Mutating a nanobody against a Streptomyces DUF2690 protein

The target, a DUF2690 domain-containing protein from Streptomyces, or possibly one domain of it: MLKDVPSCGDYPEIGGTLAGAENNTSCGDGTEPNSTGAWTAKSTTVFGRTVELRYNSTTQCAWGRIVGGAPGDEIWVDRSADGGETWSPMLGFTTITSGNDAYTTQWNDAGLVMRACGTNGPGGAIECTGWF

The starting nanobody (VHH): QVQLVESGGGLVRTGGSLRLSCAASGSIDKFLLFKWYRQAPGLQREWIATILTKDRIHYASSVEGRFTGSRENEETVYLYLNNLEPEDTAVYYCEVLDIIKLKSYWGQGTQVTVSS

The site on the target combines strand residues, including Glu74, Trp76, Thr95 and Ile126, with loop residues, including Met90, Phe93, Gly121 and Pro122. The nanobody meets it with all three CDR loops and with framework residues Tyr37 and Trp47. Numbering runs sequentially along each chain and follows no antibody scheme.

Nothing here is measured in a lab: both the structures and the outcomes are computed. All mutations are in the nanobody, and each variant is compared with the parent sequence, the best design up to that point.

What do L52I in CDR2 and I99V in CDR3 do together?

Result: The variant outperforms the starting design in silico and becomes the parent sequence. Leu52 lay against the target's Tyr11, Met90 and Phe93, whereas Ile52 keeps only Phe93. Val99, a carbon shorter than isoleucine, still meets the target's Trp76 and Met90, and the nanobody's Leu33 now reaches Met90 too. Compact side chains may settle better on this hydrophobic patch, though neither mutation can be credited alone.

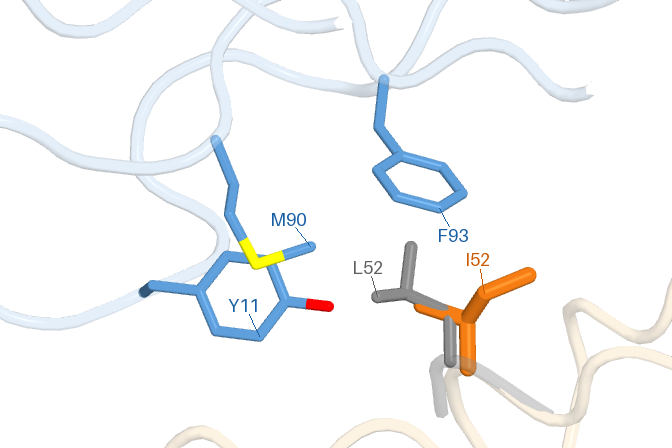
L52I beside the target's Tyr11, Met90 and Phe93, with the old side chain gray, the new one orange and target residues blue. In every panel, a dashed line is a polar contact in that particular model; the discussion ignores those that don't recur across predictions.

How does the nanobody respond to R56F in CDR2 with I100A in CDR3?

Result: It scores far below the parent sequence, with no reliable binding pose. In the parent, Arg56 forms a salt bridge with the target's Asp10, and Ile100 rests on the target's Ile14. Phenylalanine removes the charge and alanine most of the hydrophobic surface, so either could be responsible.

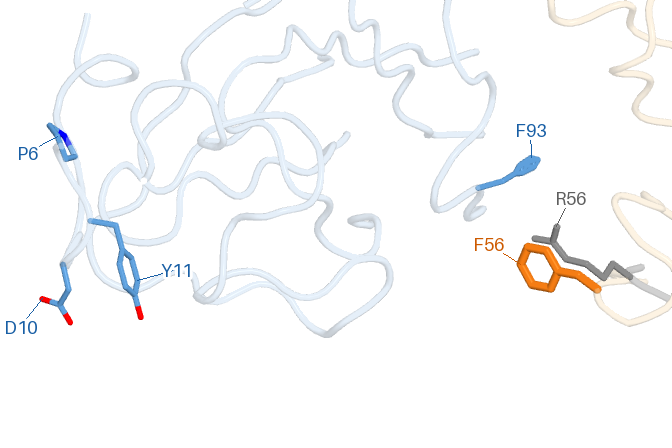
R56F with the target's Pro6, Asp10, Tyr11 and Phe93.

What is the effect of I52M in CDR2?

Result: This variant is expected to be a weaker binder, so Ile52 stays. Methionine keeps the contact with the target's Phe93 and adds Met90, while the nanobody's Trp47 loses touch with the target's Thr97. A longer, more flexible side chain may shift how the neighboring framework sits, offsetting the extra reach.

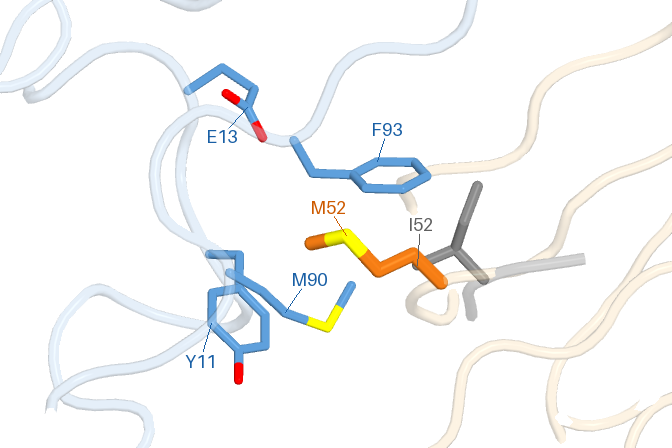
I52M with the target's Tyr11, Glu13, Met90 and Phe93.

What happens with L33I in CDR1 and L102R in CDR3?

Result: The pair is predicted to be very harmful, and the model cannot place the nanobody with confidence. Leu33 sits on the target's Met90 and Phe93, and Leu102 on its Ile126 and Cys128. Isoleucine preserves hydrophobic character, while arginine brings a charge to a nonpolar surface. That makes L102R the likelier cause, although the two are not separated.

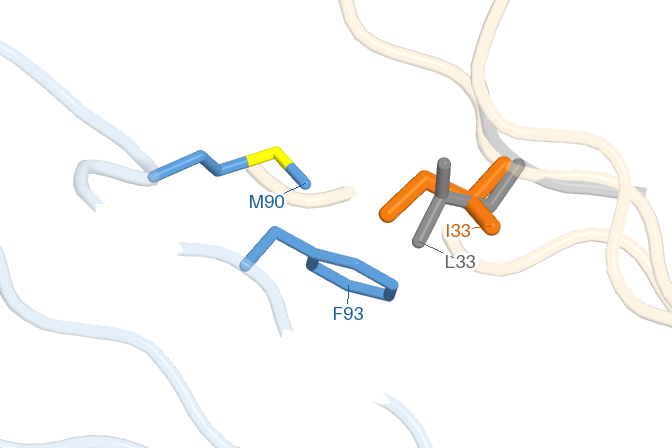
L33I with the target's Met90 and Phe93.

How does R56K in CDR2 compare?

Result: It is predicted to be harmless, scoring about level with the parent sequence, which is retained. The salt bridge from Arg56 to the target's Asp10 disappears, and Lys56 finds no lasting partner. The nanobody's Tyr37 also loses its contact with the target's Pro122. The bridge appears dispensable, so its loss alone probably does not explain the R56F and I100A result.

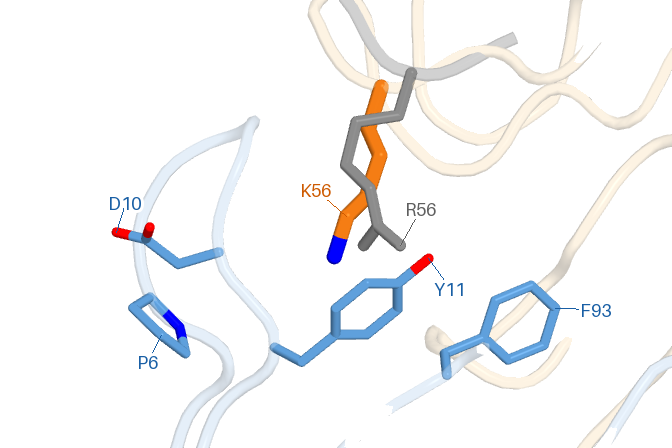
R56K with the target's Pro6, Asp10, Tyr11 and Phe93.

What follows from Y59V in CDR2 with L102F and K103R in CDR3?

Result: The variant underperforms badly in silico and has no dependable pose. In the parent, Tyr59 only grazes the target's Thr97, and Lys103 its Ile126. Leu102 has the firmer role, against the target's Ile126 and Cys128, where a flat, bulky ring may fit poorly despite being hydrophobic. The other mutations could also contribute.

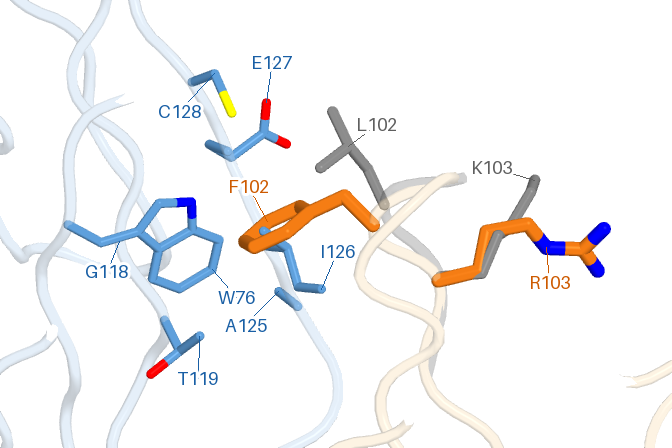
L102F and K103R, overlaid on the parent's pose, near the target's Trp76, Thr119, Ile126 and Cys128.

What does K35R in CDR1 do?

Result: A much weaker binder is expected. Lys35 lies against the target's Glu74, forms a salt bridge with it and donates a hydrogen bond to the backbone of Gly72. Arg35 keeps the salt bridge, but loses the snug packing and bonds to the target's Gly121 backbone instead. Positive charge is evidently not enough, and lysine's smaller tip probably fits this spot better than arginine's broad one.

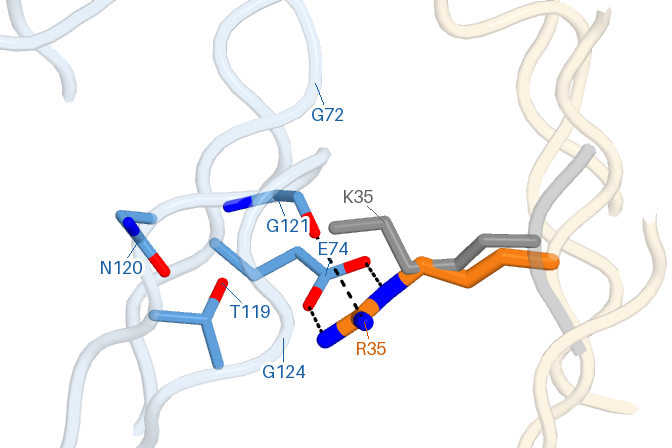
K35R with the target's Gly72, Glu74, Thr119 and Gly121.

How do L97W, V99W and S104N, all in CDR3, fare?

Result: Together they score far below the parent sequence, leaving the pose uncertain. In the parent, Leu97 rests on the target's Ile126, Val99 on its Trp76 and Met90, and Ser104 hydrogen-bonds to its Gly124 backbone. Each replacement is larger, so crowding is plausible, especially from the tryptophans, but no single mutation can be blamed.

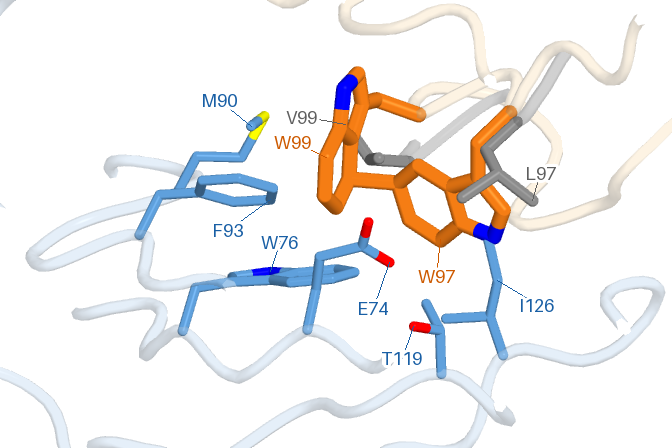
V99W and L97W, overlaid on the parent's pose, near the target's Glu74, Trp76, Met90, Phe93 and Ile126.

What about D98M with S104H, both in CDR3?

Result: These mutations are predicted to be strongly harmful, and no convincing complex emerges. Asp98 only brushes the target's Ile126, while Ser104 nestles against the target's Gly124 and bonds to its backbone. A histidine ring may be too large for so close an approach, though losing the aspartate could matter as much.

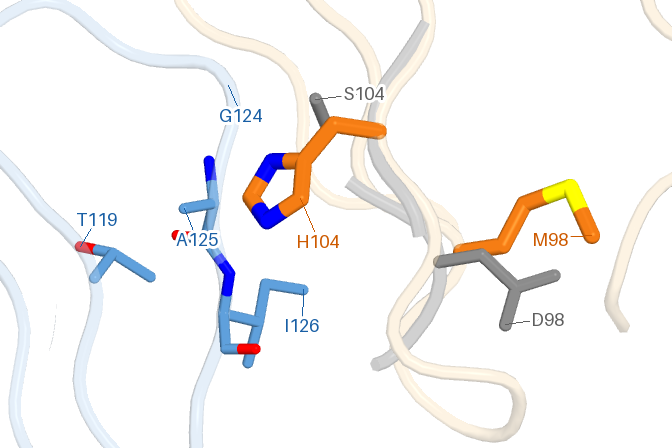
S104H and D98M, overlaid on the parent's pose, near the target's Thr119, Gly124, Ala125 and Ile126.

What is the effect of L102T in CDR3?

Result: The variant greatly underperforms the parent sequence in silico, with no trustworthy pose. Threonine is shorter and more polar than leucine and probably cannot cover the target's Ile126 and Cys128. This single mutation shows that position 102 is sensitive, which strengthens the suspicion of arginine and phenylalanine there.

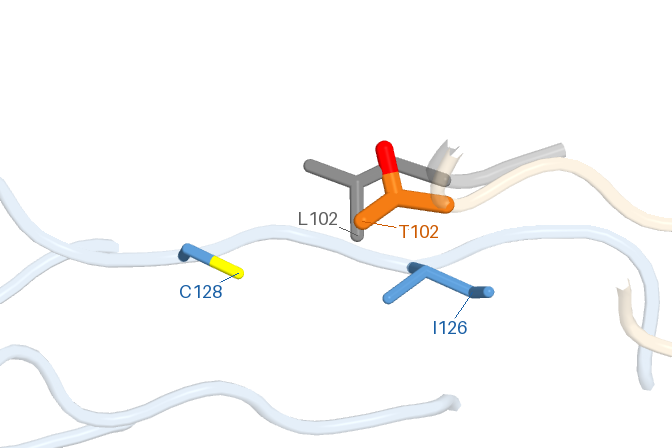
L102T, overlaid on the parent's pose, near the target's Ile126 and Cys128.

How does D98L in CDR3 compare?

Result: It is expected to be a far weaker binder, and its placement is unresolved. The contacts do not explain this, since Asp98 hardly reaches the target's Ile126. The aspartate may help hold CDR3 in shape, which would also fit the variant carrying D98M.

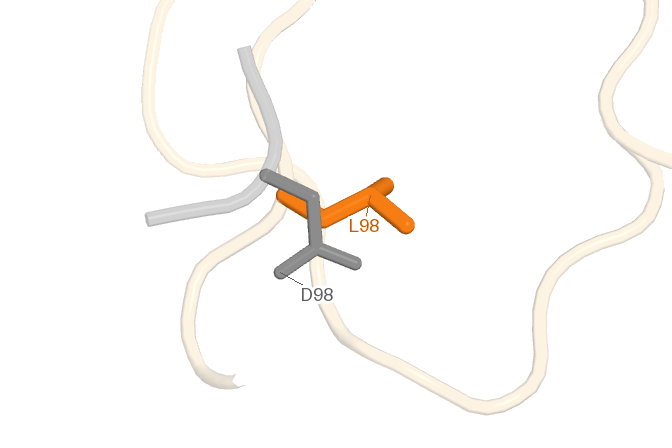
D98L, overlaid on the parent's pose, with no target residue close enough to be drawn.

What comes of F31Y in CDR1 with V99I and L102R in CDR3?

Result: The combination scores far below the parent sequence and yields no reliable pose. Phe31, which gains a hydroxyl, touches the target's Tyr11, Pro12, Ile14 and Pro89 in the parent. V99I restores the starting residue beside the target's Trp76 and Met90. L102R again puts a charge by the target's Ile126 and Cys128 and is the leading suspect, so little can be concluded about the other two.

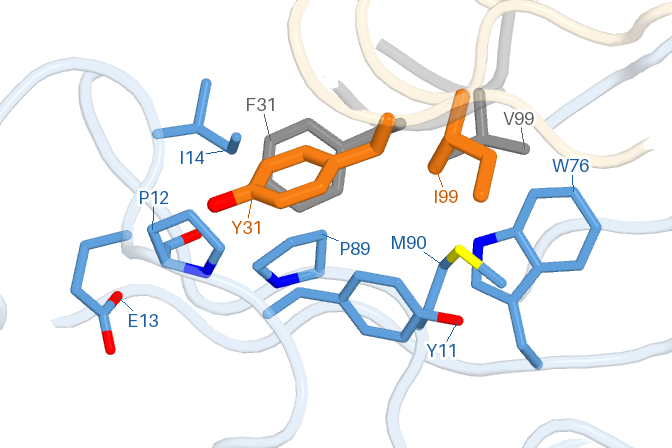
F31Y and V99I, overlaid on the parent's pose, near the target's Tyr11, Pro12, Ile14, Trp76, Pro89 and Met90.

What do I28L and L32T in CDR1 do alongside H58N in CDR2?

Result: This variant is expected to be a stronger binder and becomes the parent sequence. Positions 28 and 32 make no persistent contact with the target before or after. Asn58, like histidine, lies against the target's Thr95 and hydrogen-bonds to it, while the nanobody's Phe31 leaves the target's Tyr11. The contacts do not account for the gain, which might reflect CDR1's shape or the smaller side chain at 58.

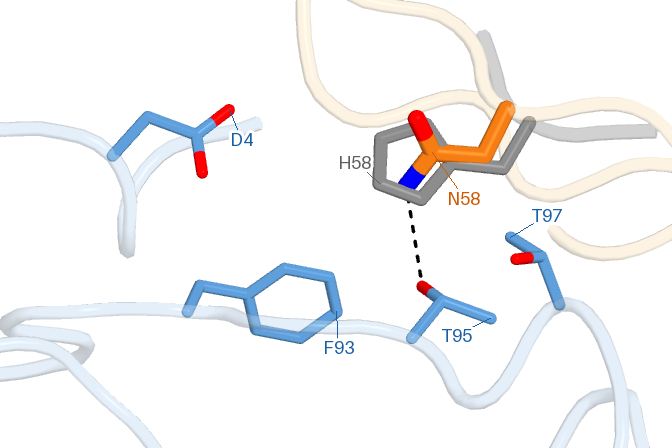
H58N with the target's Asp4, Phe93, Thr95 and Thr97.

What happens with L33V in CDR1?

Result: The mutation is predicted to be helpful and is carried forward. Valine keeps leucine's contacts with the target's Met90 and Phe93. Elsewhere, the nanobody's Phe31 gains the target's Met90, its Asn58 gains Thr97, and its framework Trp106 gains Pro122. The shorter side chain may let the two surfaces settle closer together.

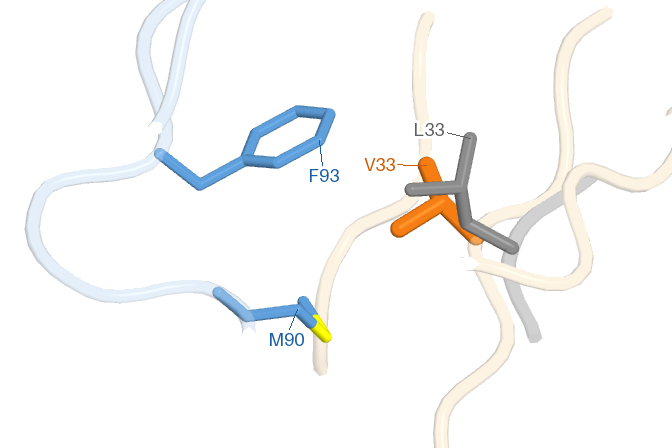
L33V with the target's Met90 and Phe93.

How do N58L in CDR2 and L102G in CDR3 fare?

Result: They underperform by a wide margin in silico, and the pose becomes uncertain. Asn58 touches the target's Thr95 and Thr97, and leucine cannot reproduce its hydrogen bond to Thr95. Glycine removes the side chain that covers the target's Ile126 and Cys128. Given the L102T result, that loss could be enough, leaving the cost of N58L unknown.

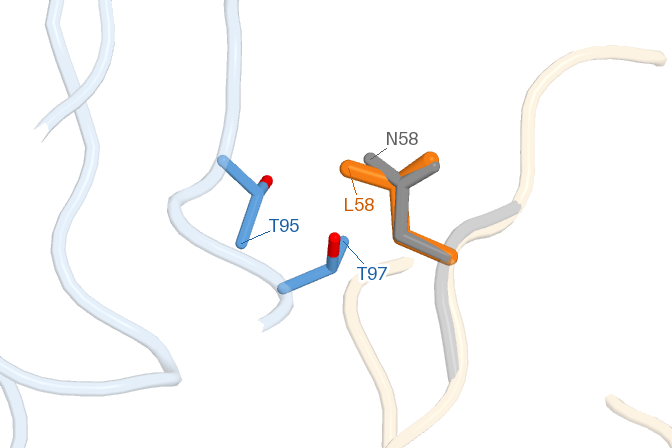
N58L, overlaid on the parent's pose, near the target's Thr95 and Thr97.

What is the effect of E95P with L97I, both in CDR3?

Result: The variant scores about the same as the parent sequence and is not carried forward. Glu95 only skims the target's Gly121 and Gly124, and Pro95 makes no lasting contact. Leu97's packing on the target's Ile126 gives way to light touches from Ile97 on Glu74, Thr119 and Ile126. A new hydrogen bond from the nanobody's framework Arg45 to the target's Pro122 backbone may compensate.

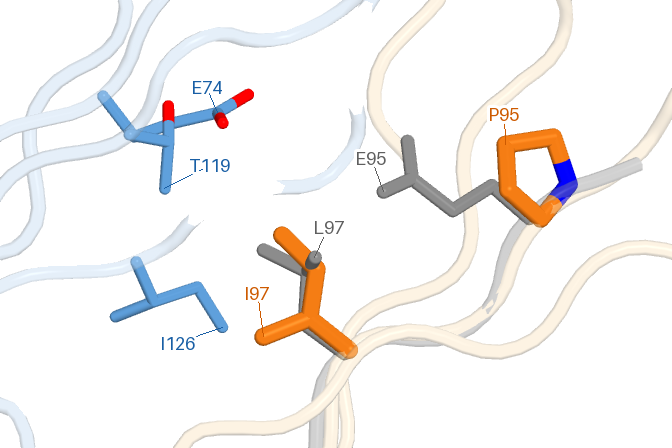
L97I and E95P, with the parent overlaid on the variant's pose, near the target's Glu74, Thr119 and Ile126.

The best design overall carries I28L, L32T, L33V, L52I, H58N and I99V. It scores far above the starting nanobody, and its interface is predicted with confidence.

Its sequence: QVQLVESGGGLVRTGGSLRLSCAASGSLDKFTVFKWYRQAPGLQREWIATIITKDRINYASSVEGRFTGSRENEETVYLYLNNLEPEDTAVYYCEVLDVIKLKSYWGQGTQVTVSS

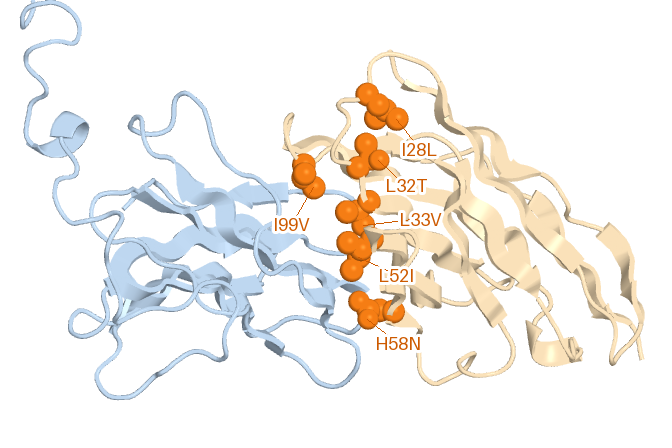
The final complex, with the target pale blue, the nanobody pale orange and the side chains that differ from the start as orange spheres.

Against this target, the predictions favor compact hydrophobic side chains on the patch formed by its Trp76, Met90 and Phe93, supplied by the nanobody's Val33, Ile52 and Val99. Of these three, only valine at 33 is shown to help by itself. They also favor leucine at 102, against the target's Ile126 and Cys128, and lysine at 35, reaching the target's Glu74 and Gly72 backbone.

Around these, the best model uses small polar side chains for hydrogen bonds: the nanobody's Thr50 to the target's Glu74, Asn58 to Thr95, and Ser104 to the Gly124 backbone. The framework aromatics Tyr37, Trp47 and Trp106, never mutated here, cover the target's surface around Pro71 and Pro122.

The predictions argue for keeping the nanobody's Asp98 despite its slight contact, and against arginine at 35, methionine at 52 or replacing Leu102. Bulky residues at 97, 99 and 104 also look unfavorable, though they are tested only in combination.